# Editing a nanobody against ribonuclease VapC

The target is ribonuclease VapC from an unclassified Methanothrix, possibly just one domain of the protein. The site takes in several helices and the loops beside them, including a stretch near the C-terminus. All structures here are modelled, and every effect on binding is a computed judgment of the interface, not a measurement.

Target sequence: MIVIDTSVLIDALHRKEAALRKIRELEMKGETLCTTQINVLELYKGAYSPSKSEAALEKVKKLLKAFVVLTIDEDACDIFGELSPELRRRGEAIGDFDELIASIALANEAAILSGDSHFRRVPGLKAVLL

Starting nanobody: QVQLVESGGGLVQPGGSLRLSCAASGISITMAVAGWYRQAPGKQRELVARSVGDSITNYADSVKGRFTISRDNDKSTVYLQMNSLKPEDTAVYYCNIYTTDPGGLEEYDSWGQGTQVTVSS

Predicted structure:
Amino acid sequence: MIVIDTSVLIDALHRKEAALRKIRELEMKGETLCTTQINVLELYKGAYSPSKSEAALEKVKKLLKAFVVLTIDEDACDIFGELSPELRRRGEAIGDFDELIASIALANEAAILSGDSHFRRVPGLKAVLL
Amino acid sequence: QVQLVESGGGLVQPGGSLRLSCAASGISITMAVAGWYRQAPGKQRELVARSVGDSITNYADSVKGRFTISRDNDKSTVYLQMNSLKPEDTAVYYCNIYTTDPGGLEEYDSWGQGTQVTVSS
């Protein structure tokens, strides 16, 4: 199980070869392709910026049909409650949204695929960097 | 250098208890994913218990309610409390710790050498 982060999803929407090739590689290896509700929120924010684009939103909705969308459950809440203060104590905070994404991934025993190396600051999370 | 040393195995009668310890040196276990695995002769290594930091735990169905994983971050030690032991629990038990160092520069997926648990009448 692997969570595809927003940066990689955006690259896939823009048909960037590296992102498409990596996602296909993971699917062919039998990985369950996931993302999170937080990543969905970020994609929707993009589809309304600078103003609502119906075409962009339809592309986002079509893309998301290929992924299992993971939610914030009680396990993710517990992990976030432990993780976020610990990262702040270390001076290694990665931001609330990325900490939520990491917490959801950990709750589901998932790795993450991201272009953001900050996810490697999360001690228990397997991060594959694109 | 990272080392994991398991201890607390031994011979016990059915219904007995053991507490396994996994002492980690050279890494922090705070927010690490820790697991206990076991391997019986002629079988594949299987997950027994897993934790993510102090927040969540997962158990194999065969050990639920009998085994408890725990940790002491200050001592860099992971524990497995095994109660109501059965002959089918006989195996070599291995500790696994997955984490990264501060700043995320190095990834550690570390295994101990194993400790034997034997349950016989």

Residues are numbered sequentially along each chain, without an antibody numbering scheme. Every edit is made to the nanobody, whose starting version has no reliable pose on the target.

1. What happens with Ala32Val in CDR1 and Arg50Asn in CDR2? Neither original residue has a known partner, since the start is not reliably placed. The variant is predicted to bind worse, and the start remains the running best. The pose is still uncertain, so no contacts explain the result.

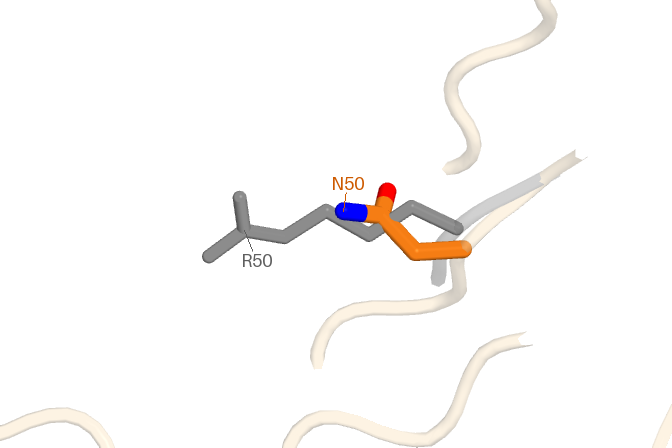
Arg50Asn, with the old binder laid onto the new pose and no target residue near enough to draw; close-ups show old side chains in gray, new ones in orange and target residues in blue. Only one of the repeated predictions is pictured each time, with dashes for its possible hydrogen bonds; the discussion ignores those that don't recur across predictions.

2. Does it matter if Tyr98Phe removes a hydroxyl from CDR3? Tyr98 likewise has no established contacts. This variant is predicted to bind better and becomes the running best. A credible pose appears, with Phe98 lying against the target's Gly124, Leu125 and Lys126. The ring probably suits this surface, where a hydroxyl may be crowded or lack a partner.

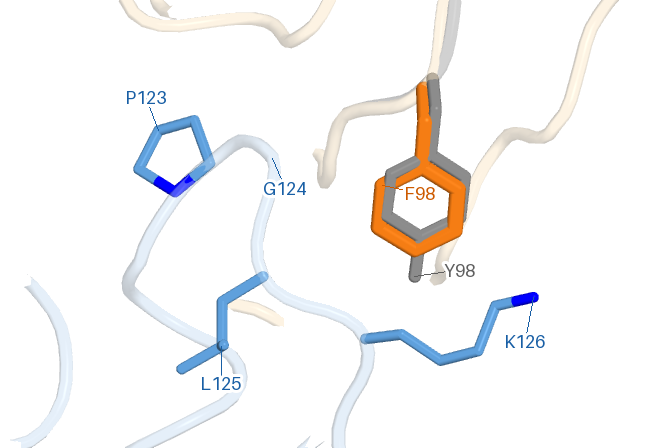
Tyr98Phe beside target Pro123, Gly124, Leu125 and Lys126.

3. How does Asp54Ser in CDR2 fare? Asp54 hydrogen-bonds through its backbone to the target's Glu82, bringing two negative charges close. Predicted binding is about the same, so the edit is not kept. Serine removes the like charge and adds a hydrogen bond to Glu82. That gain may be offset by lost packing, of binder Met31 on target Glu86 and binder Ser55 on target Ile79 and Glu82.

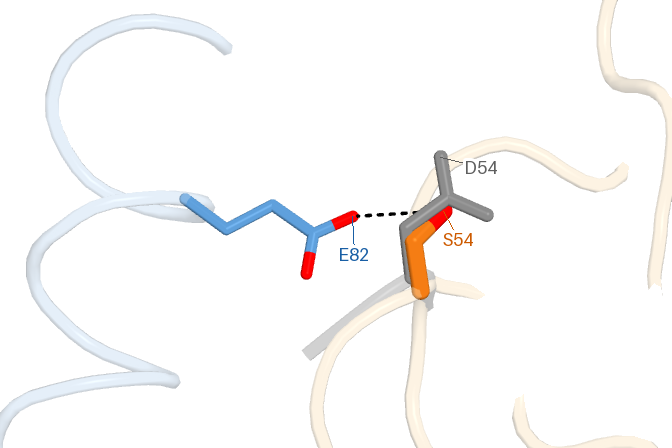
Asp54Ser beside target Glu82.

4. What about Arg50Met with Asp54Asn, which removes two CDR2 charges? Arg50 rests on the target's Glu109 and forms a salt bridge with it, while Asp54 adjoins target Glu82. The variant is predicted to bind far worse and is discarded. No dependable pose remains. Losing the salt bridge is a plausible cause, though the two edits cannot be separated.

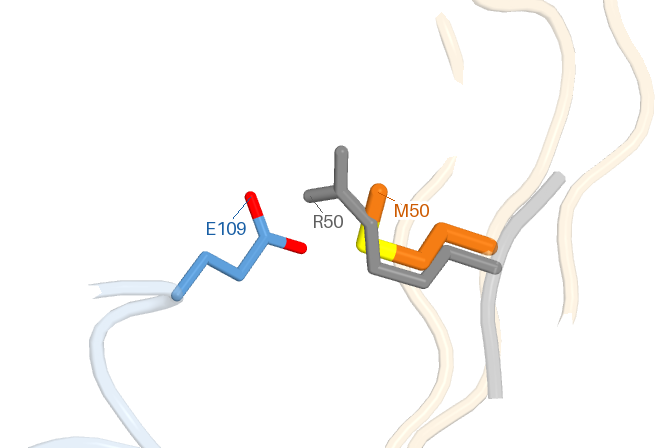
Arg50Met beside target Glu109.

5. What follows from Ser28Trp in CDR1 and Ile56Leu in CDR2? Ser28 grazes the target's Arg90, and Ile56 sits against its Asp75 and Ile79. Predicted binding hardly changes, and the running best stands. Trp28 now packs against Arg90 and Leu56 keeps both of isoleucine's partners, so the added contact brings no evident net benefit.

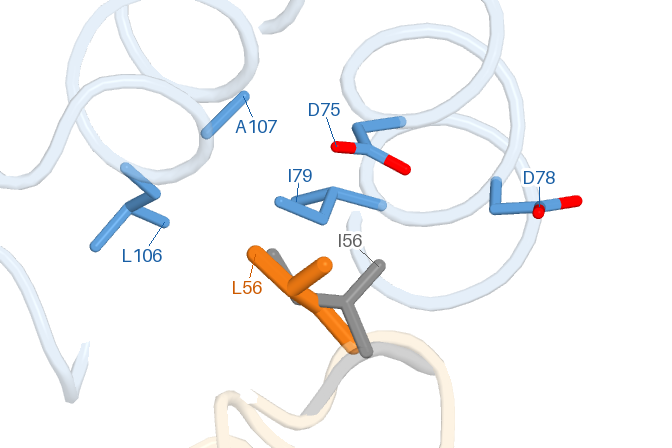
Ile56Leu among target Asp75, Asp78, Ile79, Leu106 and Ala107.

6. How does CDR3 respond to Gly103Lys and Glu107Phe? The backbone of Gly103 hydrogen-bonds to the target's Glu92, and Glu107 only brushes target Arg120, Leu125, Lys126 and Ala127. This pair is predicted to bind far worse and is dropped. The model can no longer place the binder with confidence. The loop may need glycine's flexibility, or an acid may suit the basic neighbours better than a bulky ring.

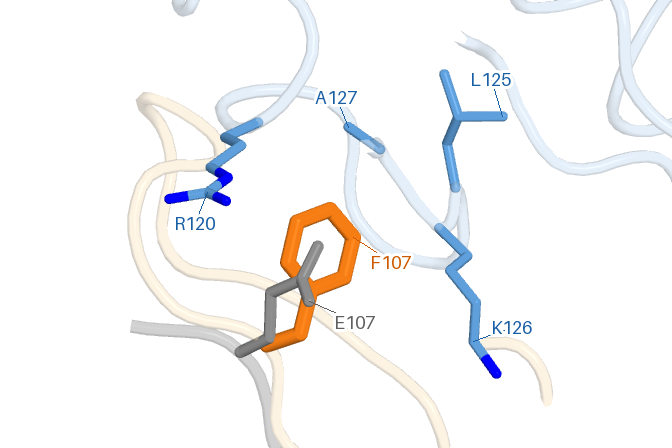
Glu107Phe, laid onto the earlier pose, near target Arg120, Leu125, Lys126 and Ala127.

7. What do Asn58Lys, on the CDR2 side, and Thr100Asn in CDR3 do? Asn58 scarcely reaches the target's Glu109, and Thr100 hydrogen-bonds to the backbone of target Arg120. The variant is predicted to bind better, and both edits are carried forward. Lys58 forms a salt bridge with Glu109. Asn100 packs on target Arg120 and Pro123, hydrogen-bonds to the backbone of Val122, Pro123 and Leu125, and pairs its own backbone with Pro123. Binder Met31 gains a backbone-to-backbone bond with target Gly124, while Ser55 loses its packing on target Glu82. Charge pairing and an amide that can both donate and accept hydrogen bonds could each contribute.

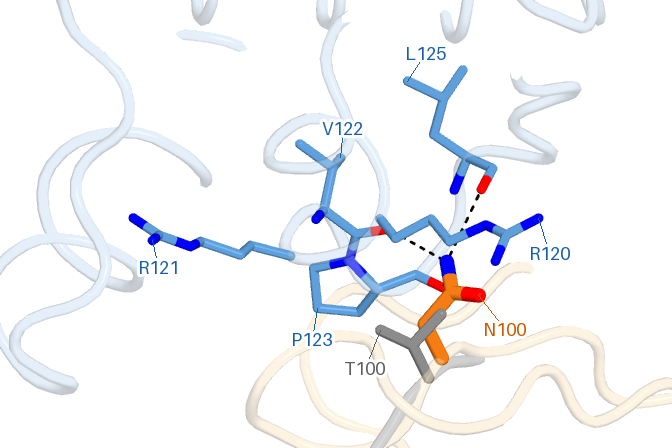
Thr100Asn among target Arg120, Arg121, Val122, Pro123 and Leu125.

8. What is the effect of Phe98Ser? The binder's ring covers target Gly124, Leu125 and Lys126. With serine, the design is predicted to bind far worse, so phenylalanine stays. The pose becomes unreliable, probably because a small polar side chain cannot replace the ring's broad packing surface.

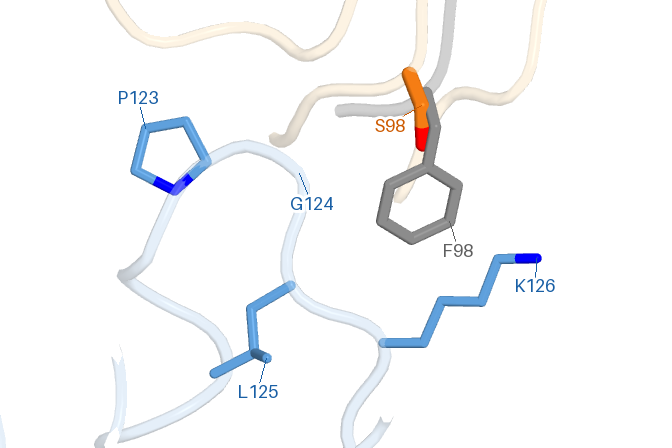
Phe98Ser beside target Pro123, Gly124, Leu125 and Lys126.

9. What if Lys58Asn is combined with Thr99Ser in CDR3? Lys58 pairs with the target's Glu109, and Thr99 hydrogen-bonds to the backbone of target Pro123. The variant is predicted to bind far worse and is set aside. It has no trustworthy pose. Asparagine cannot form the salt bridge, but an earlier design held its pose with Asn58, so losing threonine's methyl group may also matter.

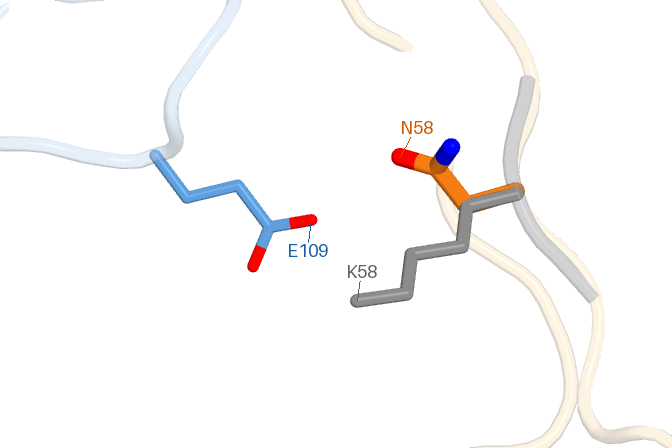
Lys58Asn, laid onto the earlier pose, near target Glu109.

10. How do Ala32Asn and Asn100Arg fare together? Ala32 lightly touches the target's Pro123 and Gly124, while Asn100 makes several bonds to that loop's backbone. The variant is predicted to bind far worse, and neither edit is kept. Asn32 remains marginal. Arg100 bonds to the backbone of target Arg120, Val122 and Leu125, but loses Pro123 and puts its positive charge beside Arg120. Binder Met31, Thr99 and Gly103 also lose hydrogen bonds. Repulsion and a disturbed network may outweigh two new links, from binder Thr30 to target Arg90 and binder Asp109 to target Lys126.

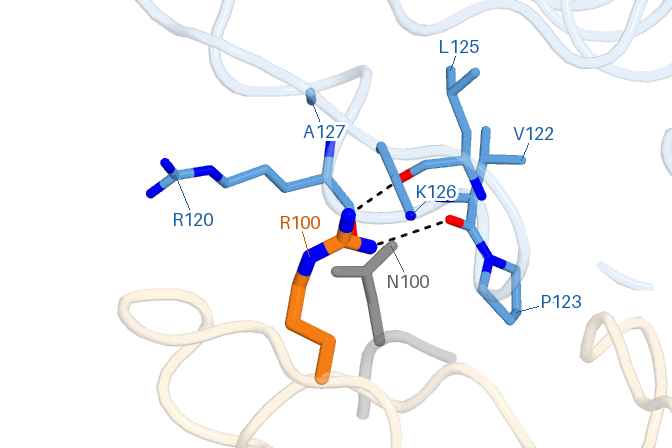
Asn100Arg among target Arg120, Val122, Pro123, Leu125, Lys126 and Ala127.

11. What comes of Asp54Leu with Phe98Met? Asp54 lies by the target's Glu82, and Phe98 spans target Gly124 to Lys126. This variant is predicted to bind worse, leaving the running best unchanged. Leu54 keeps the backbone bond and packs on Glu82, but Met98 only skims Gly124 and Lys126. Binder Asn100 gains a bond to target Arg120, while Met31 and Thr99 lose theirs to that loop and Val52 leaves target Leu106. A flexible chain may support the interface less well than a flat ring, though Leu54 could share the blame.

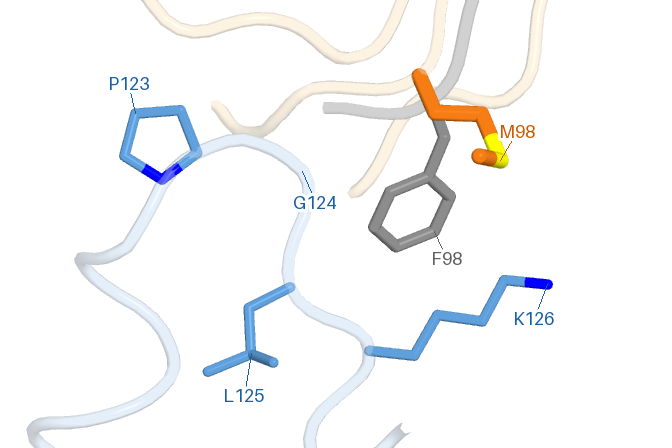
Phe98Met beside target Pro123, Gly124, Leu125 and Lys126.

12. What does Ile56Ala change? Ile56 leans on the target's Asp75 and Ile79. The smaller residue is predicted to bind better, giving a new running best. Ala56 still packs on Ile79, and binder Lys58 gains a hydrogen bond to the backbone of target Ala107. Less bulk may let CDR2 settle closer, which would also explain why the isoleucine-sized leucine brought no evident gain.

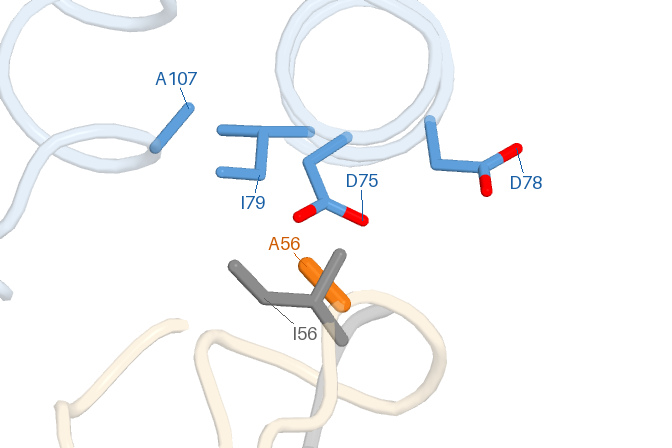
Ile56Ala among target Asp75, Asp78, Ile79 and Ala107.

13. How does Asp54Ser behave alongside Leu105Arg in CDR3? Asp54 still holds its charge near the target's Glu82, and Leu105 has no lasting target contact. The pair is predicted to bind better and is carried forward. Ser54 keeps the backbone bond and adds another hydrogen bond to Glu82, while binder Ser55 loses one. Arg105 finds no steady partner. Relieving repulsion may help, but Asp54Ser alone made little difference in an earlier design, so the contacts do not settle which edit is responsible.

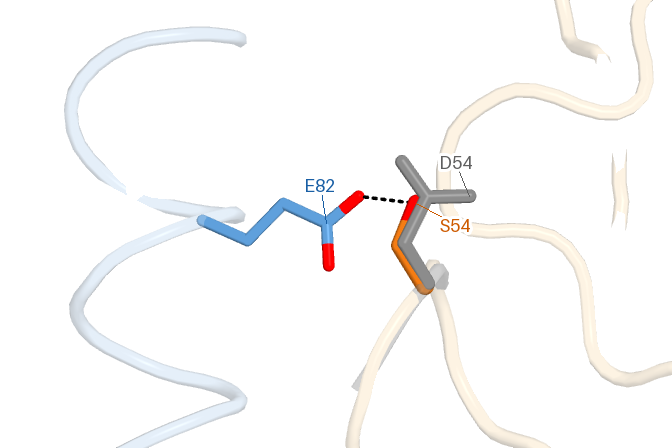
Asp54Ser beside target Glu82.

14. What results from Ser55Tyr in CDR2 with Phe98Leu? Ser55 rests on the target's Asp78, and Phe98 on target Gly124, Leu125 and Lys126. The variant is predicted to bind worse and is not adopted. Tyr55 reaches both Asp78 and Glu82, but Leu98 has only a faint contact with Gly124. Binder Met31, Thr99 and Asn100 each lose a bond to the same target loop, although Asn100 gains one to Arg120. The resemblance to the Met98 variant points to the missing ring, without clearing Tyr55.

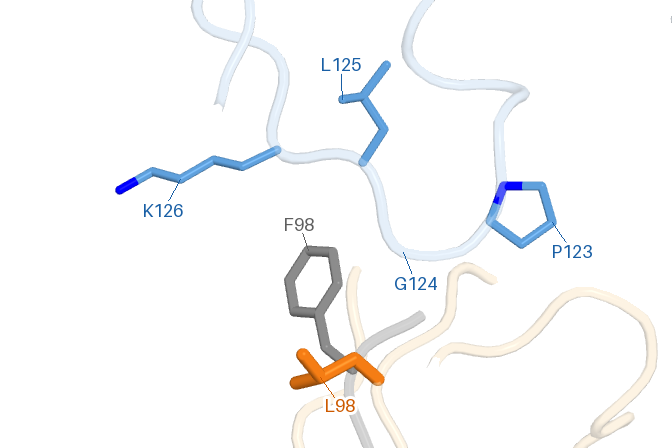
Phe98Leu beside target Pro123, Gly124, Leu125 and Lys126.

15. What happens when Val52Thr swaps a CDR2 methyl for a hydroxyl? Val52 nestles against the target's Ile79 and Leu106. The variant is predicted to bind far worse, so valine is retained. No convincing pose survives. Since the two side chains are similar in shape, the likely cost is burying a polar group against a hydrophobic patch.

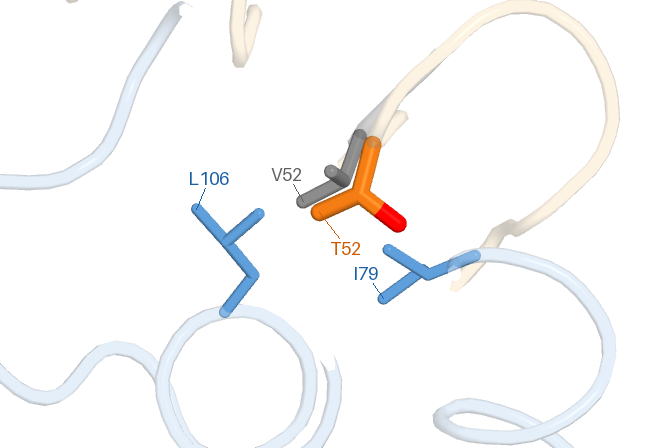
Val52Thr beside target Ile79 and Leu106.

The best design overall is variant 13, carrying Asp54Ser, Ile56Ala, Asn58Lys, Tyr98Phe, Thr100Asn and Leu105Arg. It has a confidently modelled interface and is predicted to bind far better than the start.

Final nanobody: QVQLVESGGGLVQPGGSLRLSCAASGISITMAVAGWYRQAPGKQRELVARSVGSSATKYADSVKGRFTISRDNDKSTVYLQMNSLKPEDTAVYYCNIFTNDPGGREEYDSWGQGTQVTVSS

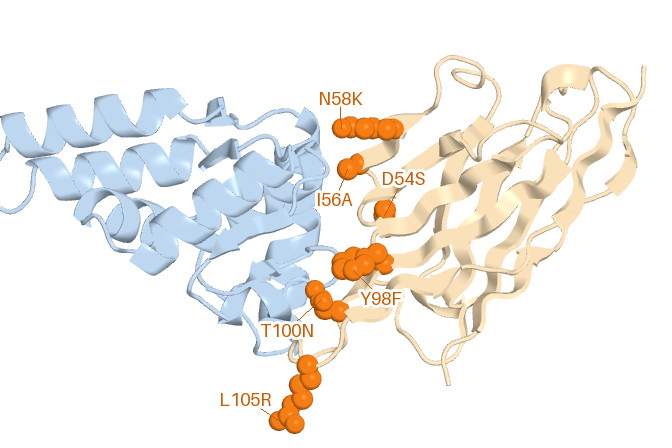
The final complex, with the target pale blue, the binder pale orange and side chains that differ from the start as orange spheres.

Against the target's Val122 to Lys126 loop, the predictions favor phenylalanine at binder position 98 for packing, with Thr99 and Asn100 hydrogen-bonding to the exposed backbone. Binder Met31 links this loop to the helix bearing target Glu82 and Leu83, and Gly103 offers its backbone to target Glu92.

On the helical side, they favor nonpolar Val52 against target Ile79 and Leu106, and a small Ala56 by target Asp75 and Ile79. The best design also places neutral Ser54 by target Glu82 and positive Arg50 and Lys58 by target Glu109, though their individual contributions are less certain.

The clearest things to avoid are a polar group at binder position 52 and tyrosine or serine at 98. On the weaker evidence of paired edits, the predictions also disfavor methionine or leucine at 98, arginine at 100 beside the target's Arg120, removing the positive charges near target Glu109, and adding bulk at binder positions 103 and 107 together.